Client: The target is the hydrogenase expression/formation protein HupF/HypC from Synergistales: MCLAVPHELTELLPDHRARATAGTAQVTIRTDLLSEPRVGDVVLVHGGFAIERVHQEDQEELASLWEEVHRLAGR

The starting design is an 86-residue minibinder: QSLRDLAREAAREFRRFADGAGFRDESDLVREYARTFRRNLDFLDDFLDDPLRANPDASARERRRLRRFGRRQRDALERTLRRLRQ

The two are predicted to dock like this:
């Protein structure tokens, strides 16, 4: 994926990996670029890596922007 | 070149590096990830133009919000690129 897509971490795995969800999709991602990942963190995922944490004050706006992109793309 | 084709290229490079080569240290990860980021920045505007072309009746508010989305995408990718290059 060329875009950094917000996901929520649902399970930490060995070897700097985690399970994460975006809507109904579940994926395994790399967490090497995060410090101290935790279940419940919302992170931007790009190229199979979590690239940064999304802080609570930004989460609703980012989710709203993503919903608008999907609506305008007809998805 | 379509946005989907570029995404496939980027994903293949990340997958090859992550699965096959392994990480020897963080510097190897940094170089491969930075290459992918630069490629994706070049195509972000094309991605944002498709929804607007599909919805010519989009309001001024909807257009501004899509532009804000694009800015947040560019900023996040650029921040990460700077961290990876340090």
């Amino acid at each position: 994926m060329c875009l950094a897509v917000p996901h929520e971490l649902t399970e930490l795995l060995p070897d700097h990996r985690a399970r994460a969800t975006a809507g109904t999709a579940q994926v395994t991602i790399r967490t090497d670029l995060l410090s101290e990942p935790r279940v419940g963190d919302v992170v931007l995922v790009h190229g199979g890596f979590a690239i940064e944490r999304v802080h609570q004050e930004d989460q609703e706006e980012l989710a709203s922007l993503w919903e608008e992109v999907h609506r305008l793309a007809g998805r | 070149q379509s946005l989907r084709d570029l995404a496939r290229e980027a994903a293949r490079e990340f997958r090859r590096f992550a699965d096959g080569a392994g990480f020897r240290d963080e510097s190897d990860l940094v170089r491969e990830y930075a290459r992918t980021f630069r490629r994706n920045l070049d195509f972000l505007d094309d991605f944002l133009d498709d929804p607007l072309r599909a919805n010519p009746d989009a309001s001024a508010r909807e257009r501004r919000r899509l532009r804000r989305f694009g800015r947040r995408q560019r900023d996040a990718l650029e921040r990460t690129l700077r961290r990876l290059r340090q």

What does the site look like?

Consultant: It spans the target's N-terminal residues M1 to A4, the strands and turn from L44 to E52, and a helical face from D58 to A73. The binder meets it mainly with helices 2 and 3. Every structure and effect I describe is computed rather than measured. Each mutant is built on, and compared with, the best design so far, the incumbent.

Client: Does N55M improve or worsen binding?

Consultant: It is predicted to worsen it. Binder loop residue N55 rests against target L72 and hydrogen-bonds to its backbone. Methionine's side chain cannot donate that bond, which may be why the mutant cannot be placed reliably.

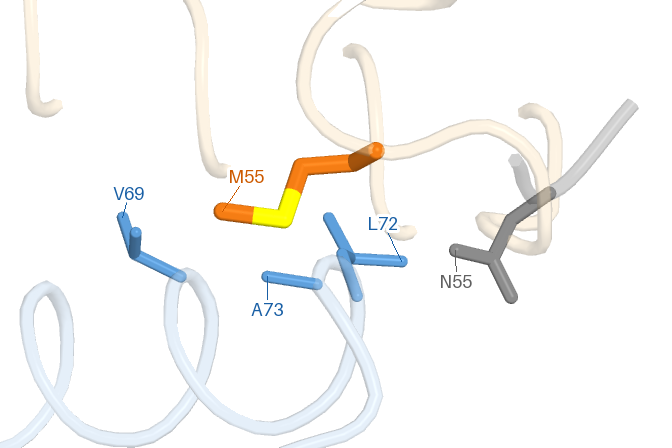
N55M overlaid on the earlier pose, with the old side chain gray, the new one orange, and target V69, L72 and A73 blue. Here and below, any dashes link polar atoms that lie close in one sampled model; the description keeps to bonds found in a majority of the models.

Client: Gain, loss or no change from L6I with P51I?

Consultant: A large predicted gain, making this the incumbent. In helix 2, binder I51 reaches target L72 and A73, where proline touched only L72. Position 6, in helix 1, has no stable contact before or after. Extra hydrophobic packing is a plausible cause, but neither mutation is tested alone.

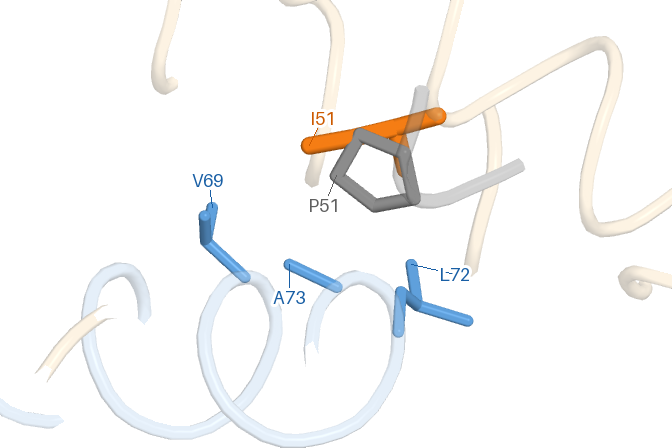
P51I beside target V69, L72 and A73.

Client: Relative to the incumbent, is F47H a tighter or looser binder?

Consultant: Much looser, by prediction. F47 in helix 2 lies against target L3 and V69, while histidine keeps only L3. A smaller, polar ring probably suits this greasy patch poorly.

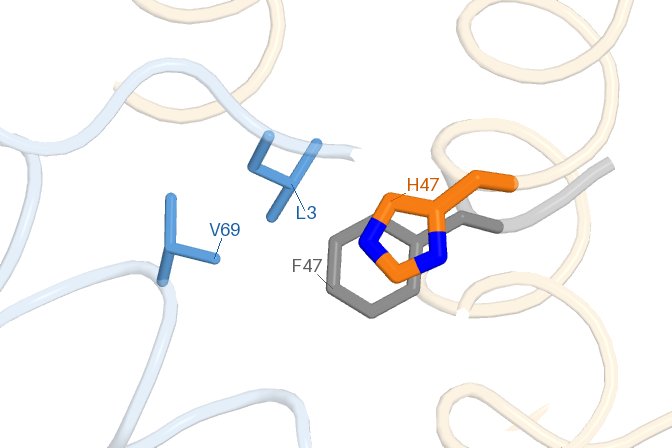
F47H beside target L3 and V69.

Client: Would N55D be a stronger or weaker candidate?

Consultant: Far weaker, the prediction suggests, with no dependable binding position. In the incumbent, N55 hydrogen-bonds to target R75 and the L72 backbone. Aspartate keeps the shape but, like methionine, lacks a side-chain donor, so the amide appears to matter.

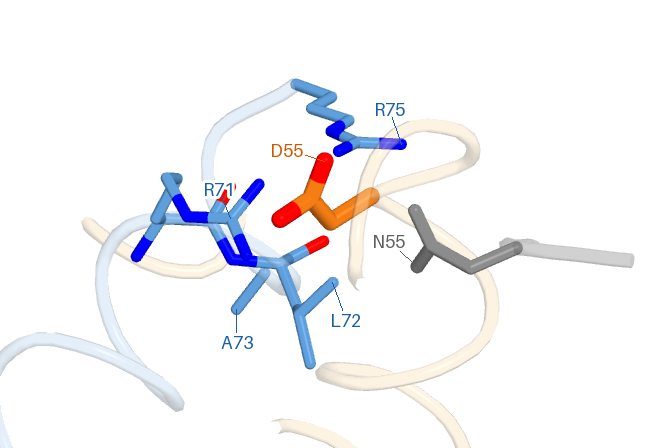
N55D overlaid on the earlier pose, near target R71, L72, A73 and R75.

Client: Can you tell me whether A76M improves or worsens binding?

Consultant: It worsens predicted binding greatly. A76 in helix 3 only grazes target L44, I51 and E52, whereas methionine presses against target A4, L44 and I51. The added bulk may crowd a closely fitting spot.

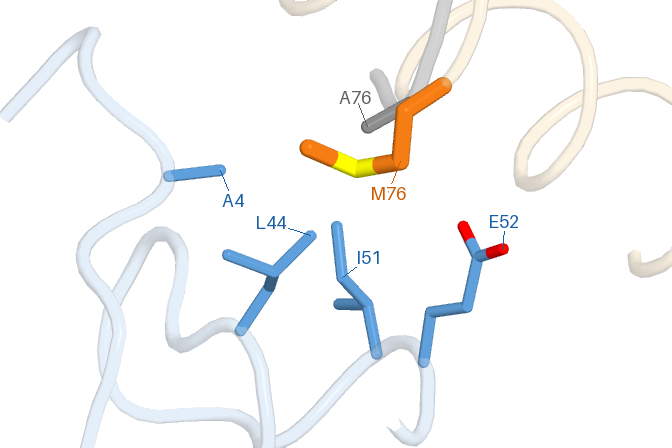
A76M among target A4, L44, I51 and E52.

Client: Gain, loss or no change from N40V?

Consultant: A large computed loss, and the mutant's placement is uncertain. N40 in helix 2 touches target H46 and hydrogen-bonds to it. Valine has no polar group to offer, a likely reason.

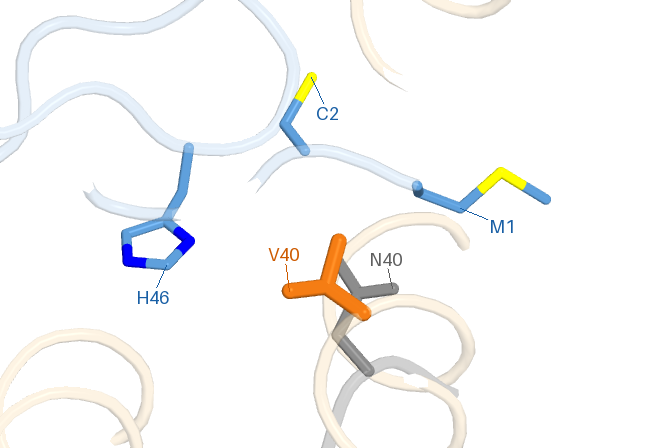
N40V near target M1, C2 and H46.

Client: Is F14Q tighter or looser than the incumbent?

Consultant: Tighter, as modelled, so it is carried forward. In helix 1, phenylalanine touched target G48, while glutamine lies against target V45. Binder F17 also picks up target G47, so the benefit may come from helix 1 settling differently by this turn.

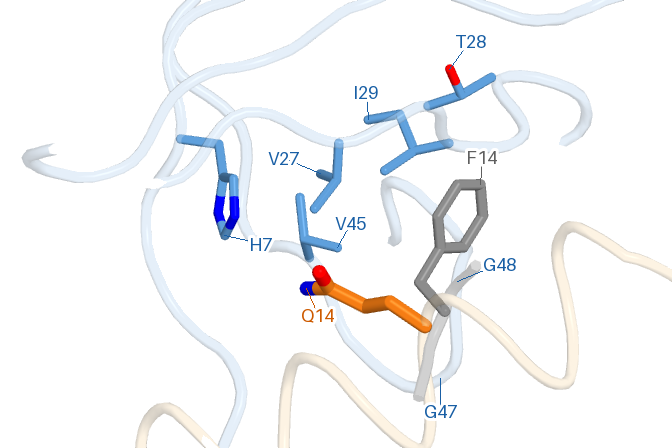
F14Q with target T28, V45, G47 and G48.

Client: Would F43E make a stronger or weaker candidate?

Consultant: Neither; it seems equivalent in the prediction, so F43 stays. This helix 2 ring covers target M1 and L3, and glutamate retains only M1. New contacts, including binder I6 on target L3, may compensate.

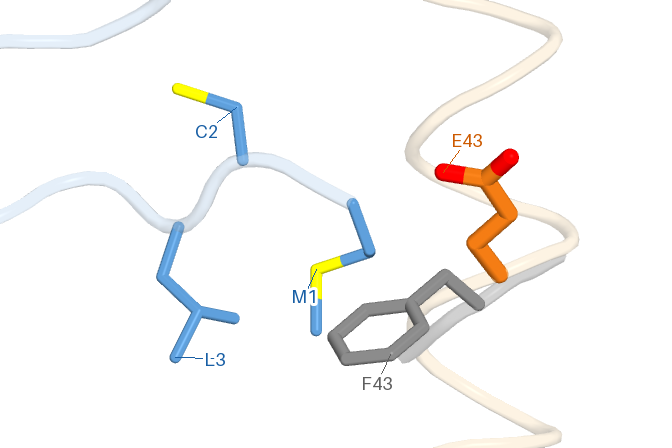
F43E beside target M1, C2 and L3.

Client: Does T36F improve or worsen binding?

Consultant: It is expected to worsen it. T36 in helix 2 has no lasting contact, while phenylalanine reaches target C2, H46 and G47. Binder E13 and F43 lose target M1 and L3 respectively, so the ring may disturb its neighbours' fit.

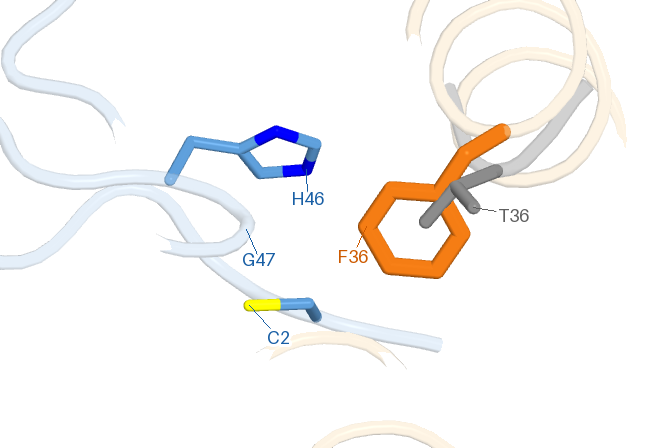
T36F beside target C2, H46 and G47.

Client: Gain, loss or no change from Q73V with R83I?

Consultant: A large predicted loss, with no trustworthy arrangement of the complex. Both original helix 3 residues hydrogen-bond to the target's backbone, Q73 at A4 and R83 at L33 and I51. Neither replacement side chain can do that, though the blame cannot be divided.

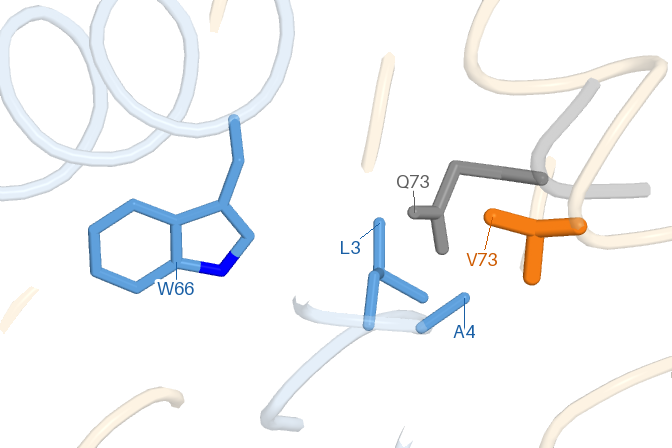
Q73V near target L3, A4 and W66.

Client: Is R65T with Q73Y tighter or looser?

Consultant: Far looser, as computed. In helix 3, T65 still touches target L65 and E68 but lacks arginine's hydrogen bond to target S64. Binder Y73 trades the target A4 backbone bond for one to H46. Either mutation could be responsible.

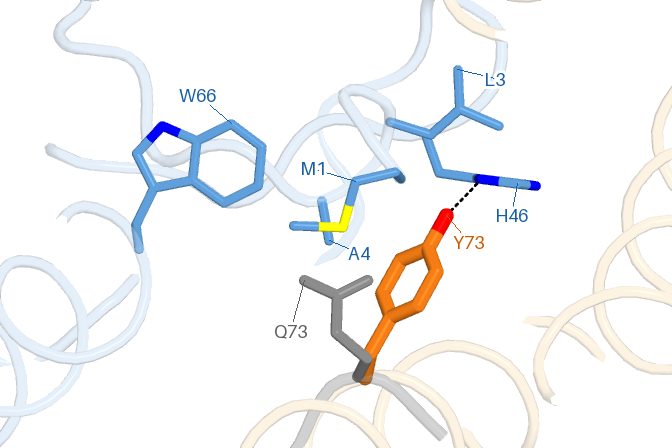
Q73Y among target L3, A4, H46 and W66.

Client: Would E13V with N40L be stronger or weaker?

Consultant: Much weaker, the prediction suggests. In helix 1, V13 loses glutamate's contact with target M1. Binder L40 touches target C2 and H46 without the hydrogen bond, and the whole binder shifts. That echoes N40V, although E13V may contribute.

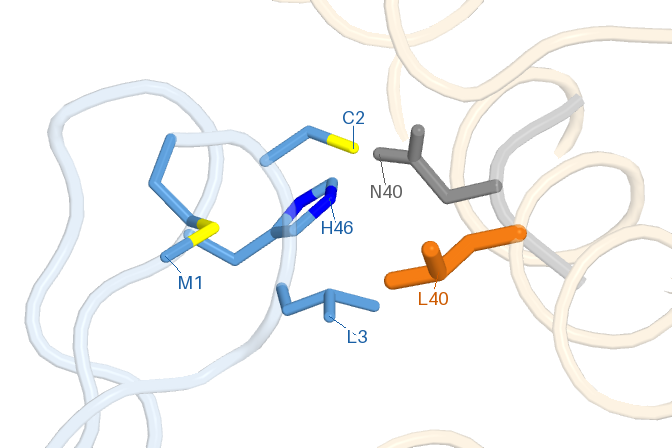
N40L near target M1, C2, L3 and H46.

Client: Does Q73I alone improve or worsen binding?

Consultant: It worsens modelled binding. Glutamine sits on target L3 and A4; isoleucine sits on A4 and L44 but gives up the A4 backbone bond. No replacement at this position shows that bond, suggesting that packing cannot substitute for it.

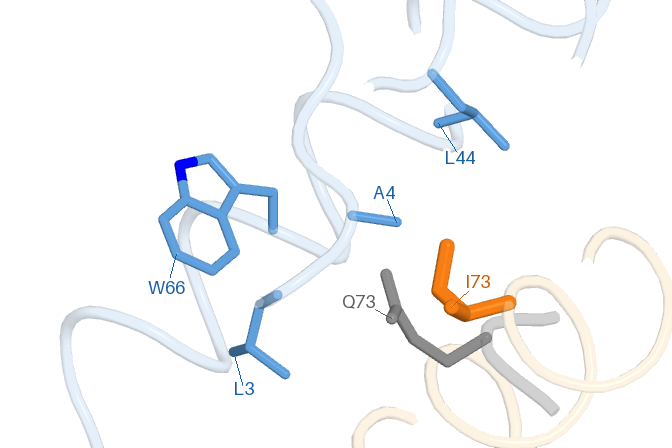
Q73I among target L3, A4, L44 and W66.

Client: Gain, loss or no change from F37I?

Consultant: A predicted gain, and it becomes the incumbent. F37 in helix 2 has no persistent contact in the preceding design, and isoleucine merely brushes target H46. Binder I6 and E9 gain contacts with target M1, but the local contacts do not explain the result.

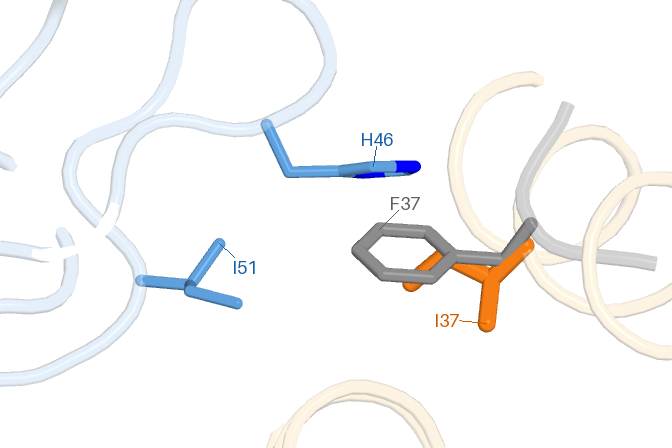
F37I near target H46 and I51.

Client: Against that incumbent, is Y33L with N55M tighter or looser?

Consultant: Far looser, by prediction. Y33 in helix 2 hydrogen-bonds to both the backbone and side chain of target H46. Leucine still touches target H46 and F49 but makes neither bond. Binder M55 likewise touches target L72 without bonding to its backbone. N55M was unfavorable alone, so the cost of Y33L itself is unclear.

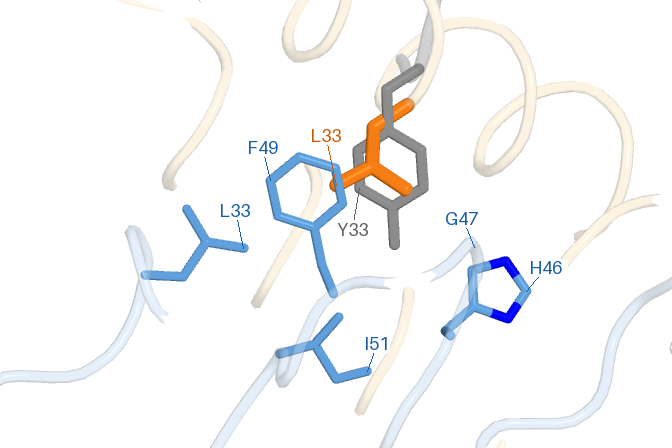
Binder Y33L beside target H46, G47 and F49.

Client: Would E26S be stronger or weaker?

Consultant: Neither; predicted binding is about equal, and E26 stays. This helix 2 glutamate forms a salt bridge with target R30 but sits near the negatively charged target D32. Serine removes both attraction and repulsion, which may cancel.

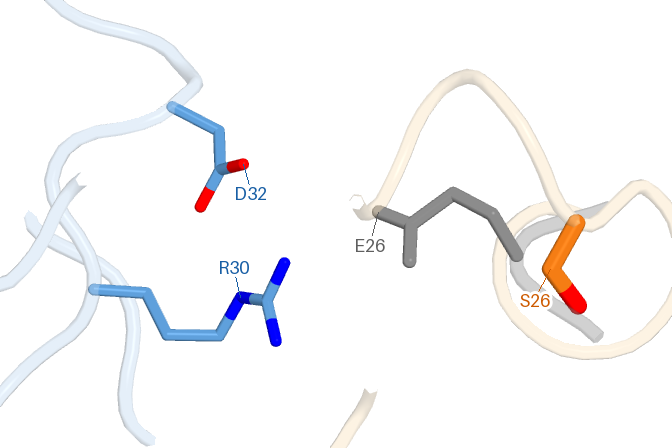
E26S near target R30 and D32.

Client: Does R83K improve or worsen binding?

Consultant: Neither; it looks neutral as modelled, so the incumbent stands. Lysine keeps the hydrogen bond to the backbone of target I51 and loses arginine's contacts with target L33, which therefore seem dispensable.

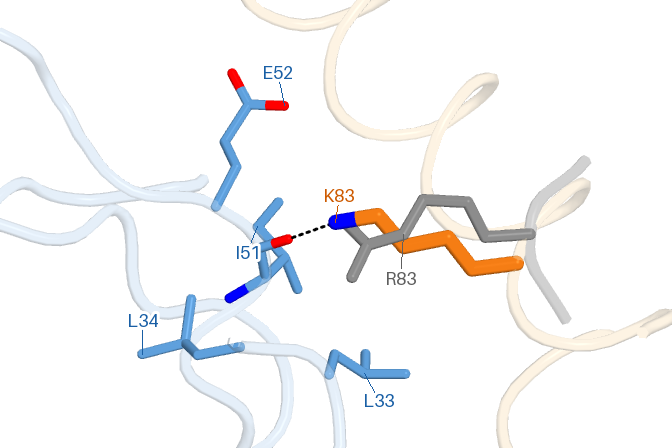
R83K near target L33, L34, I51 and E52.

Client: Gain, loss or no change from N40I?

Consultant: A large computed loss. Isoleucine touches target M1, C2 and H46, but asparagine's hydrogen bonds to H46 and the C2 backbone disappear. As with valine and leucine, a hydrophobic side chain apparently cannot satisfy this polar spot.

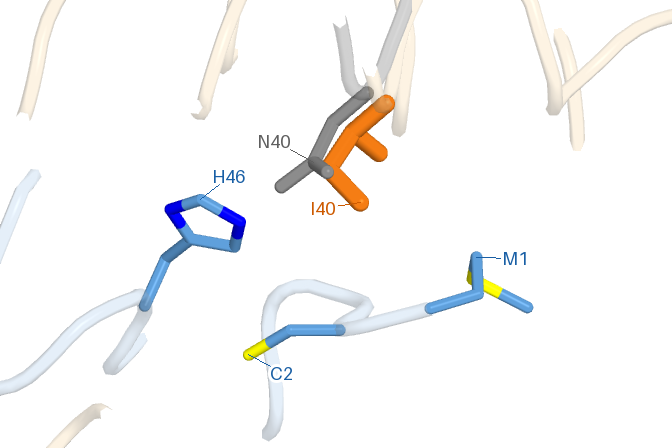
N40I beside target M1, C2 and H46.

Client: Which design is best overall?

Consultant: The one carrying L6I, F14Q, F37I and P51I. It is predicted to bind far better than the start, with a confidently modelled interface: QSLRDIAREAAREQRRFADGAGFRDESDLVREYARTIRRNLDFLDDFLDDILRANPDASARERRRLRRFGRRQRDALERTLRRLRQ

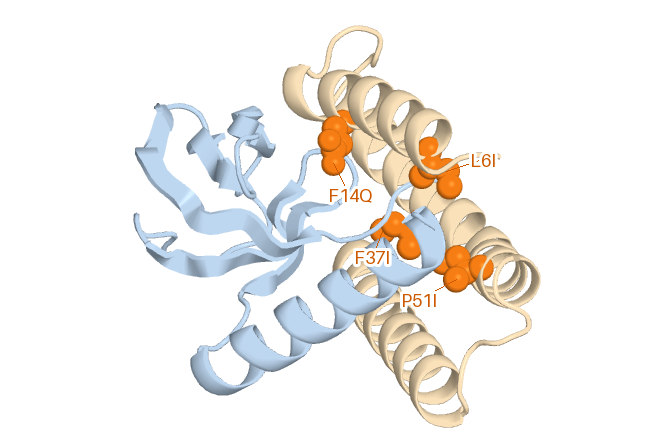
The final complex, with the target pale blue, the binder pale orange and side chains that differ from the start as orange spheres.

Client: What does this target want from a binder?

Consultant: The predictions favor well-placed amides: binder N40 bonding to target H46 and the C2 backbone, N55 to the target's L72 backbone, and Q73 to its A4 backbone. Binder Y33 also bonds to target H46, though its contribution is never isolated.

Around these, they favor hydrophobic packing, with binder F47 on target L3 and probably binder I51 on target L72 and A73. Glutamine at binder position 14 and isoleucine at 37 are preferred to phenylalanine. Along the target's helix, binder F69 covers hydrophobic residues while R65, R68 and R72 pair with acidic ones, although none is tested alone. Binder positions 26, 43 and 83 tolerate serine, glutamate and lysine respectively.

The predictions argue against replacing the amides at 40, 55 and 73 with hydrophobic side chains, putting aspartate at 55 or histidine at 47, and adding bulk at 36 or 76, even when it touches more of the target.